Nanobody substitutions against a DUF4893 protein

The target is a DUF4893 domain-containing protein from Alphaproteobacteria.

Target sequence: MSALLAISLVAATAPAPSPLFAAFKAACFDLKTSDGESAFDKVAPAAKAAGWTEVAEADADPRIAGIVAKGREAMREEEPDAQVSGQVFRHSFDGRTAWLVTSRFVAKEGYWGDGCRAYDLDLPAAPPREEIDGWVGSAPTGVQASGTATKRLWEPWQKGVSLEITYVPRDHPLGTSYGIQGLVLVSQSIGGF

Starting nanobody, numbered sequentially rather than by an antibody scheme: QVQLVESGGGLVQPGGSLRLSCAASGFNFKDYEMNWVRQPPGKGLEWVSGIINEVGFNTYADSVEGRFTIIRDNDKKMVYLQMTSLKTEDTAVYYCAREPIFFLFSRVGWRNVEGQGTQVTVSS

All structures and binding outcomes here are predictions from modeled complexes, not measurements.

1. What do Lys30Thr, Ile52Tyr and Val55Ala do to the starting nanobody, our first baseline? The original residues only graze the target: Lys30 at Tyr178, Ile52 at Lys151 and Leu174, and Val55 at Ser146 and Pro173. Prediction: the mutant ranks worse and cannot be placed reliably on the target. Such light contacts do not explain the loss.

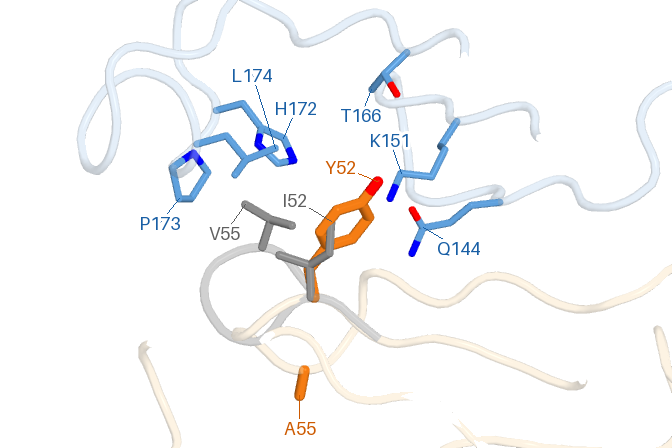
Ile52Tyr and Val55Ala overlaid on the baseline pose, with old side chains gray, new ones orange, and target residues, including Lys151, Pro173 and Leu174, blue. The close-ups each come from a single predicted structure, whose polar contacts are dashed; the text goes by what most predictions agree on, which may be fewer bonds.

2. How do Phe57Trp, Ser106Arg and Val108Pro fare together? Phe57 lies against target Ala149, Thr166, His172 and Leu174, with a backbone hydrogen bond to Gln144. Ser106 hydrogen-bonds to target Gln188, and Val108 has no steady partner. Prediction: the calculation favors this mutant, which becomes the baseline. Trp57 spreads across target Ser146, Ala149, Thr150, Lys151, Thr166 and Leu174. Arg106 forms a salt bridge with target Glu155 and a backbone hydrogen bond to Gln188, while Pro108 meets target Tyr111 and Phe193. Binder Phe103 also gains target Ala74, Met75 and Glu78, though some packing elsewhere is lost. A broader ring, a charge pair and a stiffer loop could each contribute.

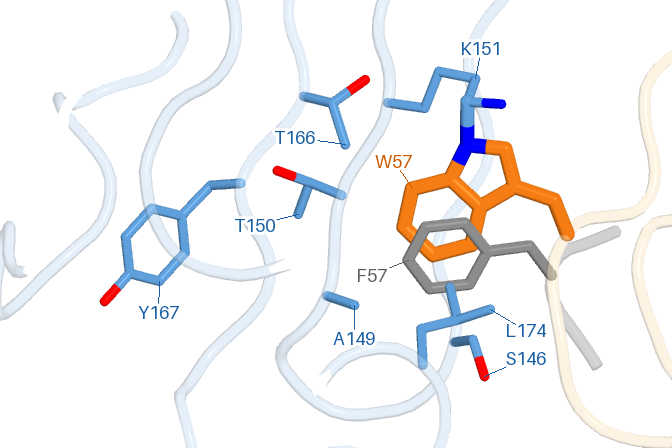
Phe57Trp among target Ser146, Ala149, Lys151 and Leu174.

3. What follows from Asp31Leu, Thr59Gln and Pro108Asn? Asp31 brushes target Tyr178, Thr59 rests on target Gln144, and Pro108 sits against target Tyr111 and Phe193. Prediction: the mutant ranks far worse, with no dependable pose. Polar asparagine may be a poor replacement for a rigid proline beside aromatic rings, although the other substitutions could share the blame.

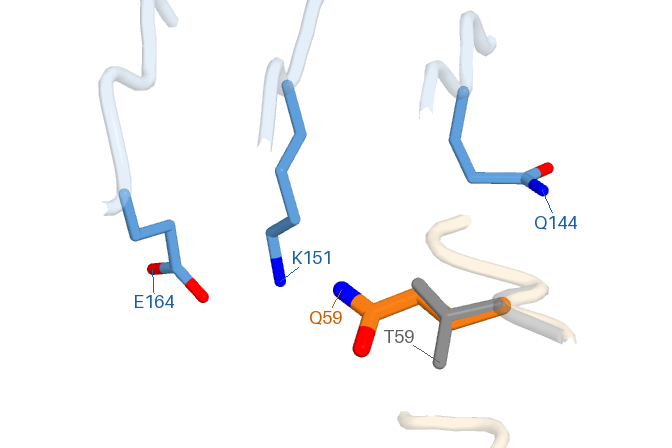
Thr59Gln overlaid on the baseline pose, near target Gln144, Lys151 and Glu164.

4. What does Leu104Thr do alone? Leu104 nestles against target Gly71, Ser103 and Arg117, making backbone hydrogen bonds to the serine and arginine. Prediction: the calculation strongly disfavors it and finds no convincing placement. Threonine is shorter, more polar and branched right next to the backbone, so it may disturb both the packing and the hydrogen-bond geometry.

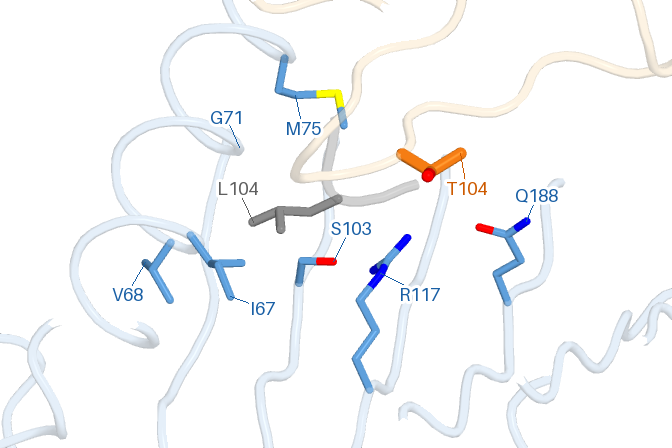
Leu104Thr with target Gly71, Ser103 and Arg117.

5. How does the complex respond to Asp31Arg, Trp57Leu and Arg111Thr? Asp31 skims target Tyr178, and Trp57 covers the target strand around Ala149 and Lys151. Arg111 pairs with target Glu79 and hydrogen-bonds to target Tyr111 and the Glu78 backbone. Prediction: these substitutions are expected to destabilize the complex greatly, leaving its arrangement uncertain. Giving up a broad ring and a salt bridge together is a plausible cause.

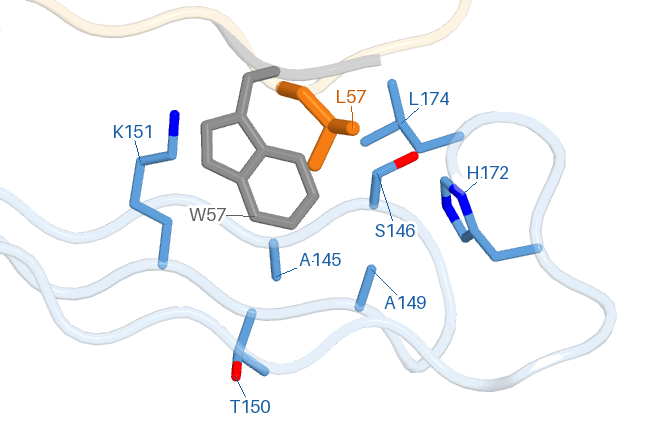
Trp57Leu overlaid on the baseline pose, beside target Ala149, Lys151 and Leu174.

6. What happens with Asn58Arg, Pro100Lys and Phe105Met? Asn58 just reaches target Gln144, and Pro100 leans on target Ala74 and Glu78. Binder Phe105 contacts the target's Met75, Gly113 and its own Phe105. Prediction: this mutant ranks far below the baseline and has no reliable pose. Losing the contact between aromatic rings may matter, as may the added positive charges.

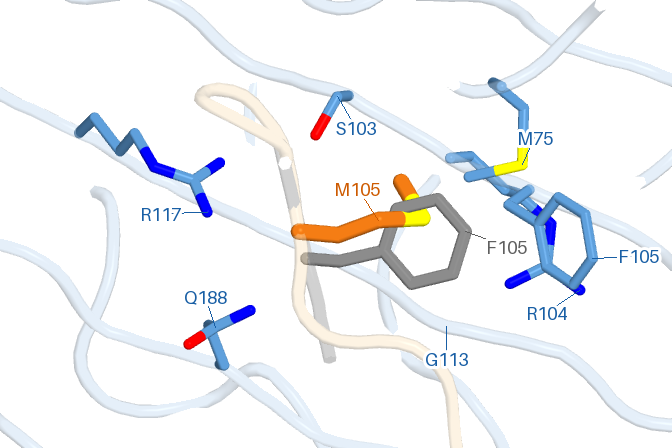
Binder Phe105Met near target Met75, Phe105 and Gly113.

7. Where do Leu104Ile, Phe105Lys and Arg107Phe lead? Leu104 sits by target Gly71, Ser103 and Arg117, binder Phe105 fills the patch at target Met75, and Arg107 forms salt bridges with target Glu78 and Glu79. Prediction: much worse binding is predicted, and no clear docking emerges. The mutant puts a charge at a nonpolar patch and removes one from an acidic patch, probably mismatching both. Isoleucine also shares threonine's branching next to the backbone.

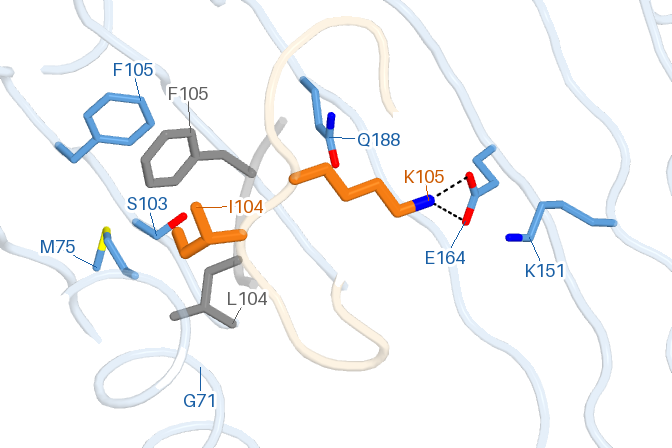
Leu104Ile and Phe105Lys with target Gly71, Met75, Ser103 and Phe105.

8. What difference does Phe102Tyr make? Phe102 rests against target Lys70 and Tyr178. Prediction: the ranking is essentially unchanged, and the baseline keeps its phenylalanine. Tyr102 preserves the packing and adds a hydrogen bond to the backbone of target Tyr178. That bond may only repay the cost of taking a polar group away from water.

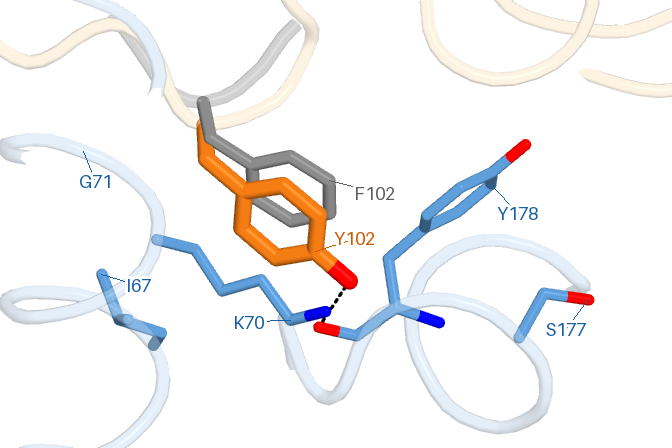
Phe102Tyr beside target Lys70 and Tyr178.

9. How do Val55Ile, Phe105His and Trp110Met compare with the baseline? Val55 touches target Pro173 and has a backbone hydrogen bond to Ser146. Binder Phe105 meets target Met75, Phe105 and Gly113, and Trp110 lies on target Tyr111. Prediction: the mutant ranks worse. His105 keeps the old partners and adds target Ser103, but Ile55 and Met110 make no lasting contact, and binder Phe103 loses target Ala74 and Glu78. Thinner packing across the interface likely accounts for the drop.

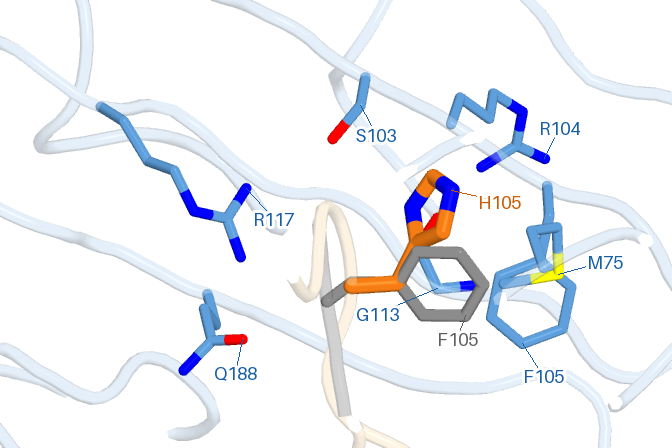
Binder Phe105His among target Met75, Ser103, Phe105 and Gly113.

10. What is the effect of Lys30Gly, Arg106Ser and Trp110Gly? Lys30 makes a backbone hydrogen bond to target Tyr178, Arg106 engages target Glu155 and Gln188, and Trp110 contacts target Tyr111. Prediction: the set is heavily disfavored, with no trustworthy pose. Serine was compatible with a defined pose in the starting design, so the missing salt bridge may be only part of the story. The glycines also remove bulk and could loosen the loops.

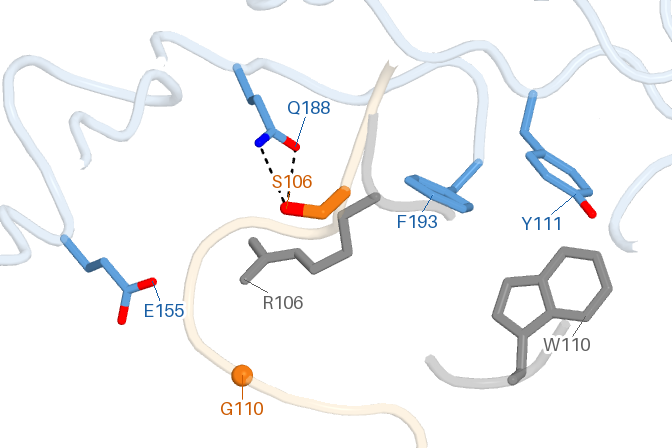
Arg106Ser and Trp110Gly with target Tyr111, Glu155, Gln188 and Phe193.

11. What comes of Phe102Glu, Arg107Lys and Arg111His? Phe102 contacts target Lys70 and Tyr178, Arg107 pairs with target Glu78 and Glu79, and Arg111 holds target Glu79 and Tyr111. Prediction: the mutant is expected to bind far worse, and its position is unresolved. Lysine keeps its predecessor's charge, but the other substitutions make the loop less positive, which probably suits the nearby glutamates poorly. The ring at position 102 is gone too.

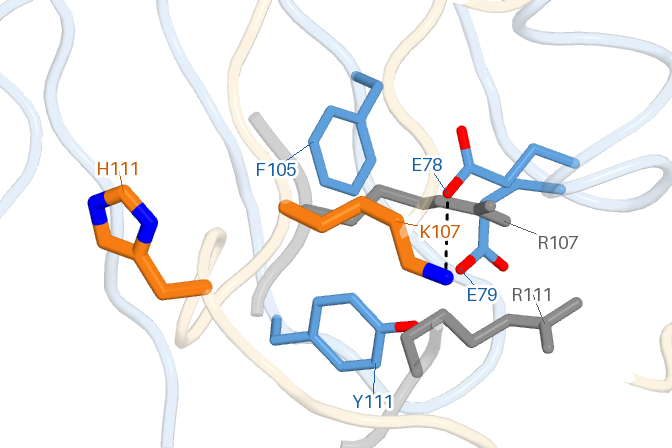
Arg107Lys and Arg111His near target Glu78, Glu79 and Tyr111.

12. How does the calculation treat Phe105Lys, Arg106Ile and Arg107Lys? Binder Phe105 packs beside target Met75, Arg106 bridges to target Glu155, and Arg107 to target Glu78 and Glu79. Prediction: it strongly disfavors them and settles on no clear complex. As in mutant 7, lysine at position 105 may clash chemically with a nonpolar site, but again a salt bridge is removed alongside it.

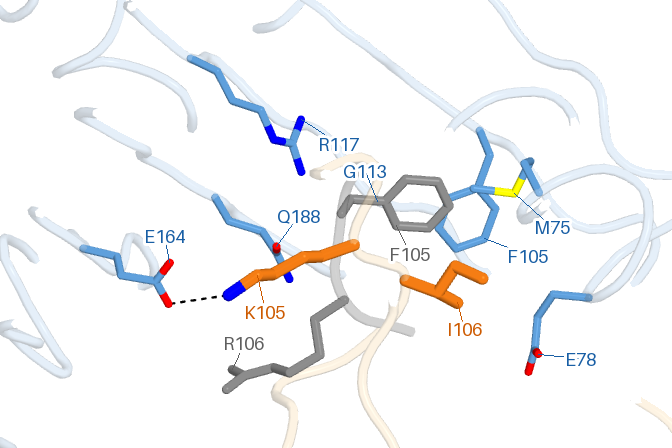
Phe105Lys and Arg106Ile with target Met75, Phe105 and Gln188.

13. What does Leu104Asp do alone? Leu104 packs against target Gly71 and has backbone hydrogen bonds to target Ser103 and Arg117. Prediction: the mutant ranks worse. The nanobody shifts, and Asp104 moves its packing and backbone bonding to target Gln188, while binder Arg106 loses its bond to that residue and Trp110 leaves target Tyr111. New packing by binder Trp57, Phe102 and Phe103 may soften the loss. Aspartate costs less than threonine did, perhaps because it branches at the same point as leucine, suggesting that shape matters here as well as polarity.

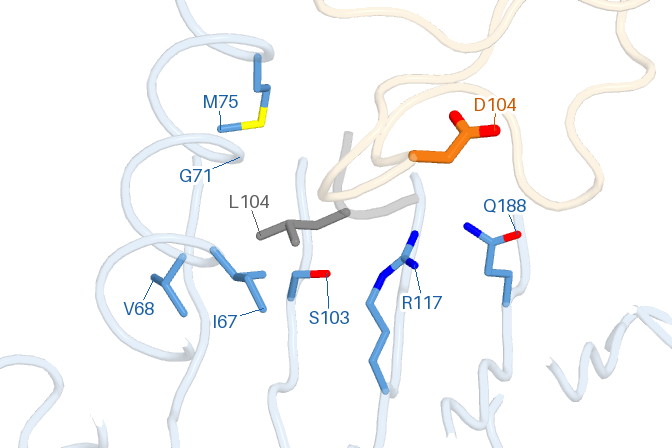
Leu104Asp among target Gly71, Ser103, Arg117 and Gln188.

14. What results from Asn58His, Phe105Trp and Arg107Leu? Asn58 lightly contacts target Gln144, binder Phe105 lies by target Met75 and Gly113, and Arg107 pairs with target Glu78 and Glu79. Prediction: a large destabilization is computed, with no credible pose. Tryptophan may be too bulky for this site, and leucine cannot replace the salt bridges, but their effects are not separable.

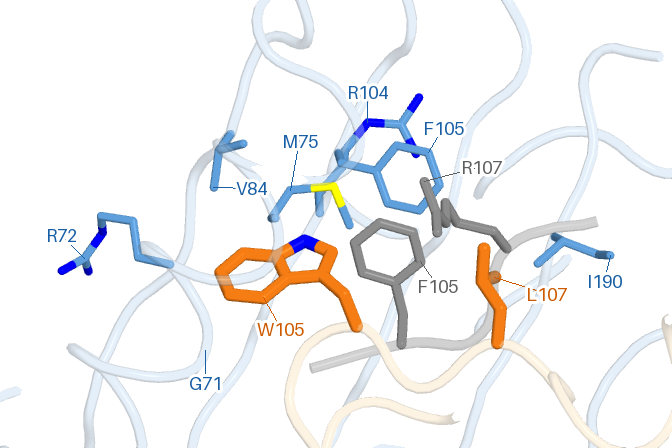
Phe105Trp and Arg107Leu near target Met75, Phe105 and Ile190.

15. Where do Arg98Lys, Ile101Val and Arg107Val leave the design? Arg98 forms a salt bridge with target Glu78, Ile101 touches target Tyr178, and Arg107 reaches both target Glu78 and Glu79. Prediction: the mutant is predicted to bind worse. Lys98 and Val101 retain their predecessors' contacts, whereas Val107 merely grazes target Ile190. The lost salt bridges are the likeliest cause, though binder Trp57, Phe103 and Arg111 also shed contacts.

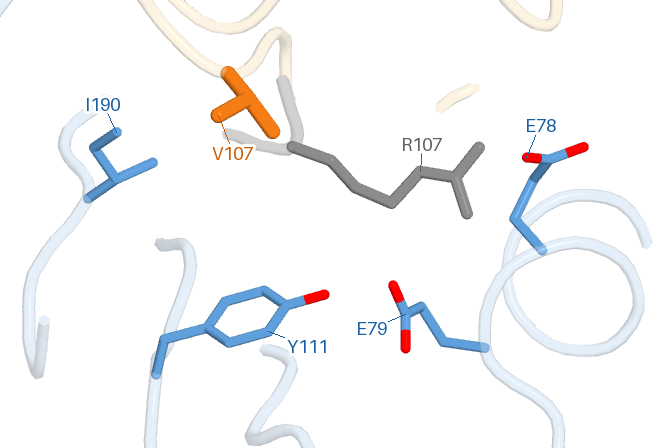
Arg107Val with target Glu78, Glu79 and Ile190.

16. How does Pro100Asn fare alone? Pro100 sits against Ala74 and Glu78 on a target helix. Prediction: the substitution is predicted to stabilize the complex and joins those of mutant 2 in the baseline. Asn100 hydrogen-bonds to target Glu78. Proline has no hydrogen-bond donor, so offering one to the carboxylate plausibly explains the gain.

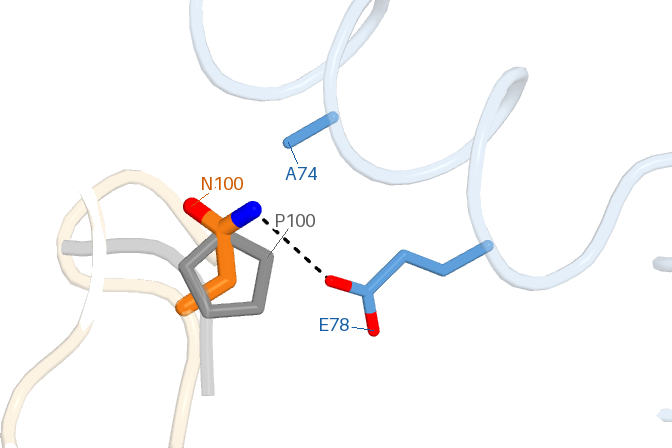
Pro100Asn beside target Ala74 and Glu78.

17. What happens with Ile101Val, Pro108Leu and Arg111Phe? Ile101 contacts target Tyr178, and Pro108 lies against target Tyr111, Ile190 and Phe193. Arg111 bonds to target Glu79 and Tyr111. Prediction: the mutant ranks far worse. In a shifted pose, Val101 keeps its partner, Leu108 trades the aromatic contacts for a backbone hydrogen bond to target Glu155, and Phe111 finds no steady contact. Binder Arg98 and Asn100 both lose their bonds to target Glu78, suggesting that the disturbance spreads along the loop.

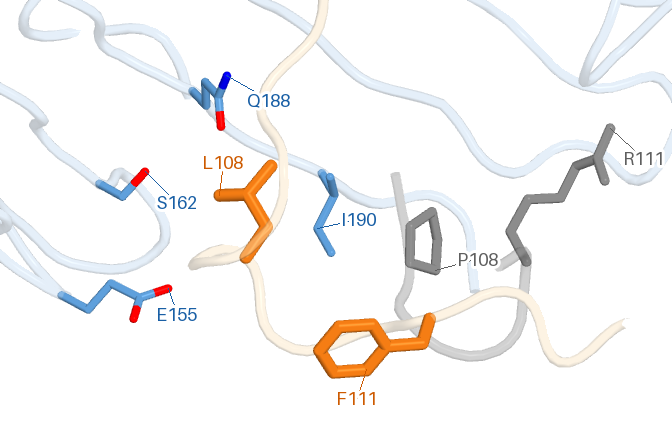
Pro108Leu and Arg111Phe near target Glu155 and Ile190, with the baseline overlaid on the mutant's pose.

18. What do Asn53Gly, Gly56Ile and Phe102Tyr do together? Asn53 skims target Leu174 and Tyr178, Gly56 just reaches target Ser146, and Phe102 rests on target Lys70 and Tyr178. Prediction: the calculation favors the mutant, making it the baseline. Ile56 packs against target Pro173 and Leu174 and makes a backbone hydrogen bond to Ser146. Gly53 stays peripheral, Tyr102 keeps the old packing, and binder Ile52 gains target Tyr178. Meanwhile, Val55 leaves target Pro173 and Asn100 loses its bond to target Glu78. Since Phe102Tyr alone was neutral earlier, the gain probably comes from repacking around positions 53 and 56.

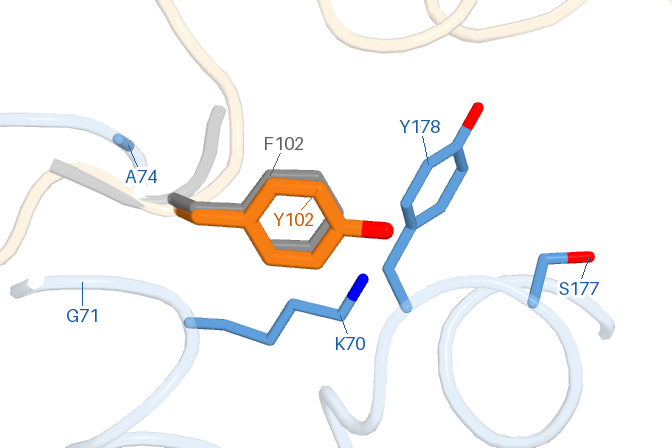
Phe102Tyr with target Lys70, Ala74 and Tyr178.

Mutant 18 is the best design overall, carrying Asn53Gly, Gly56Ile, Phe57Trp, Pro100Asn, Phe102Tyr, Ser106Arg and Val108Pro. It ranks far better than the starting nanobody, although confidence in its modeled interface is only moderate.

Final sequence: QVQLVESGGGLVQPGGSLRLSCAASGFNFKDYEMNWVRQPPGKGLEWVSGIIGEVIWNTYADSVEGRFTIIRDNDKKMVYLQMTSLKTEDTAVYYCARENIYFLFRRPGWRNVEGQGTQVTVSS

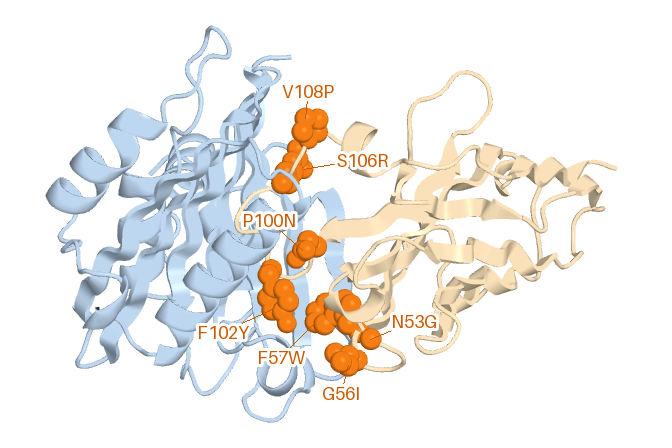
The whole final complex, with the target pale blue, the binder pale orange, and side chains that differ from the start as orange spheres.

What does this target want from a binder? The predictions favor an interface carried mainly by binder positions 98 to 111, with a largely nonpolar center. Leucine at 104, beside target Gly71 and Arg117, has the most direct support, since both lone replacements rank worse. Around it, the favored designs keep phenylalanines at 103 and 105 against target Met75, and either phenylalanine or tyrosine at 102 against target Lys70 and Tyr178.

The predictions also favor positive side chains facing the target's glutamates: arginines at 98, 107 and 111 for Glu78 and Glu79, and at 106 for Glu155. Asparagine is favored over proline at 100, though its hydrogen bond does not persist in the final model. Further packing comes from isoleucine at 56 and tryptophan at 57 near target Leu174, and from proline at 108 and tryptophan at 110 on target Tyr111. Most of these preferences are inferred from grouped substitutions and are correspondingly tentative.

The calculations argue against threonine or aspartate at 104, and against combinations that replace binder Phe105 or remove the arginines facing the acidic patches. They also suggest that an extra hydrogen bond, such as the one at 102, need not improve predicted binding.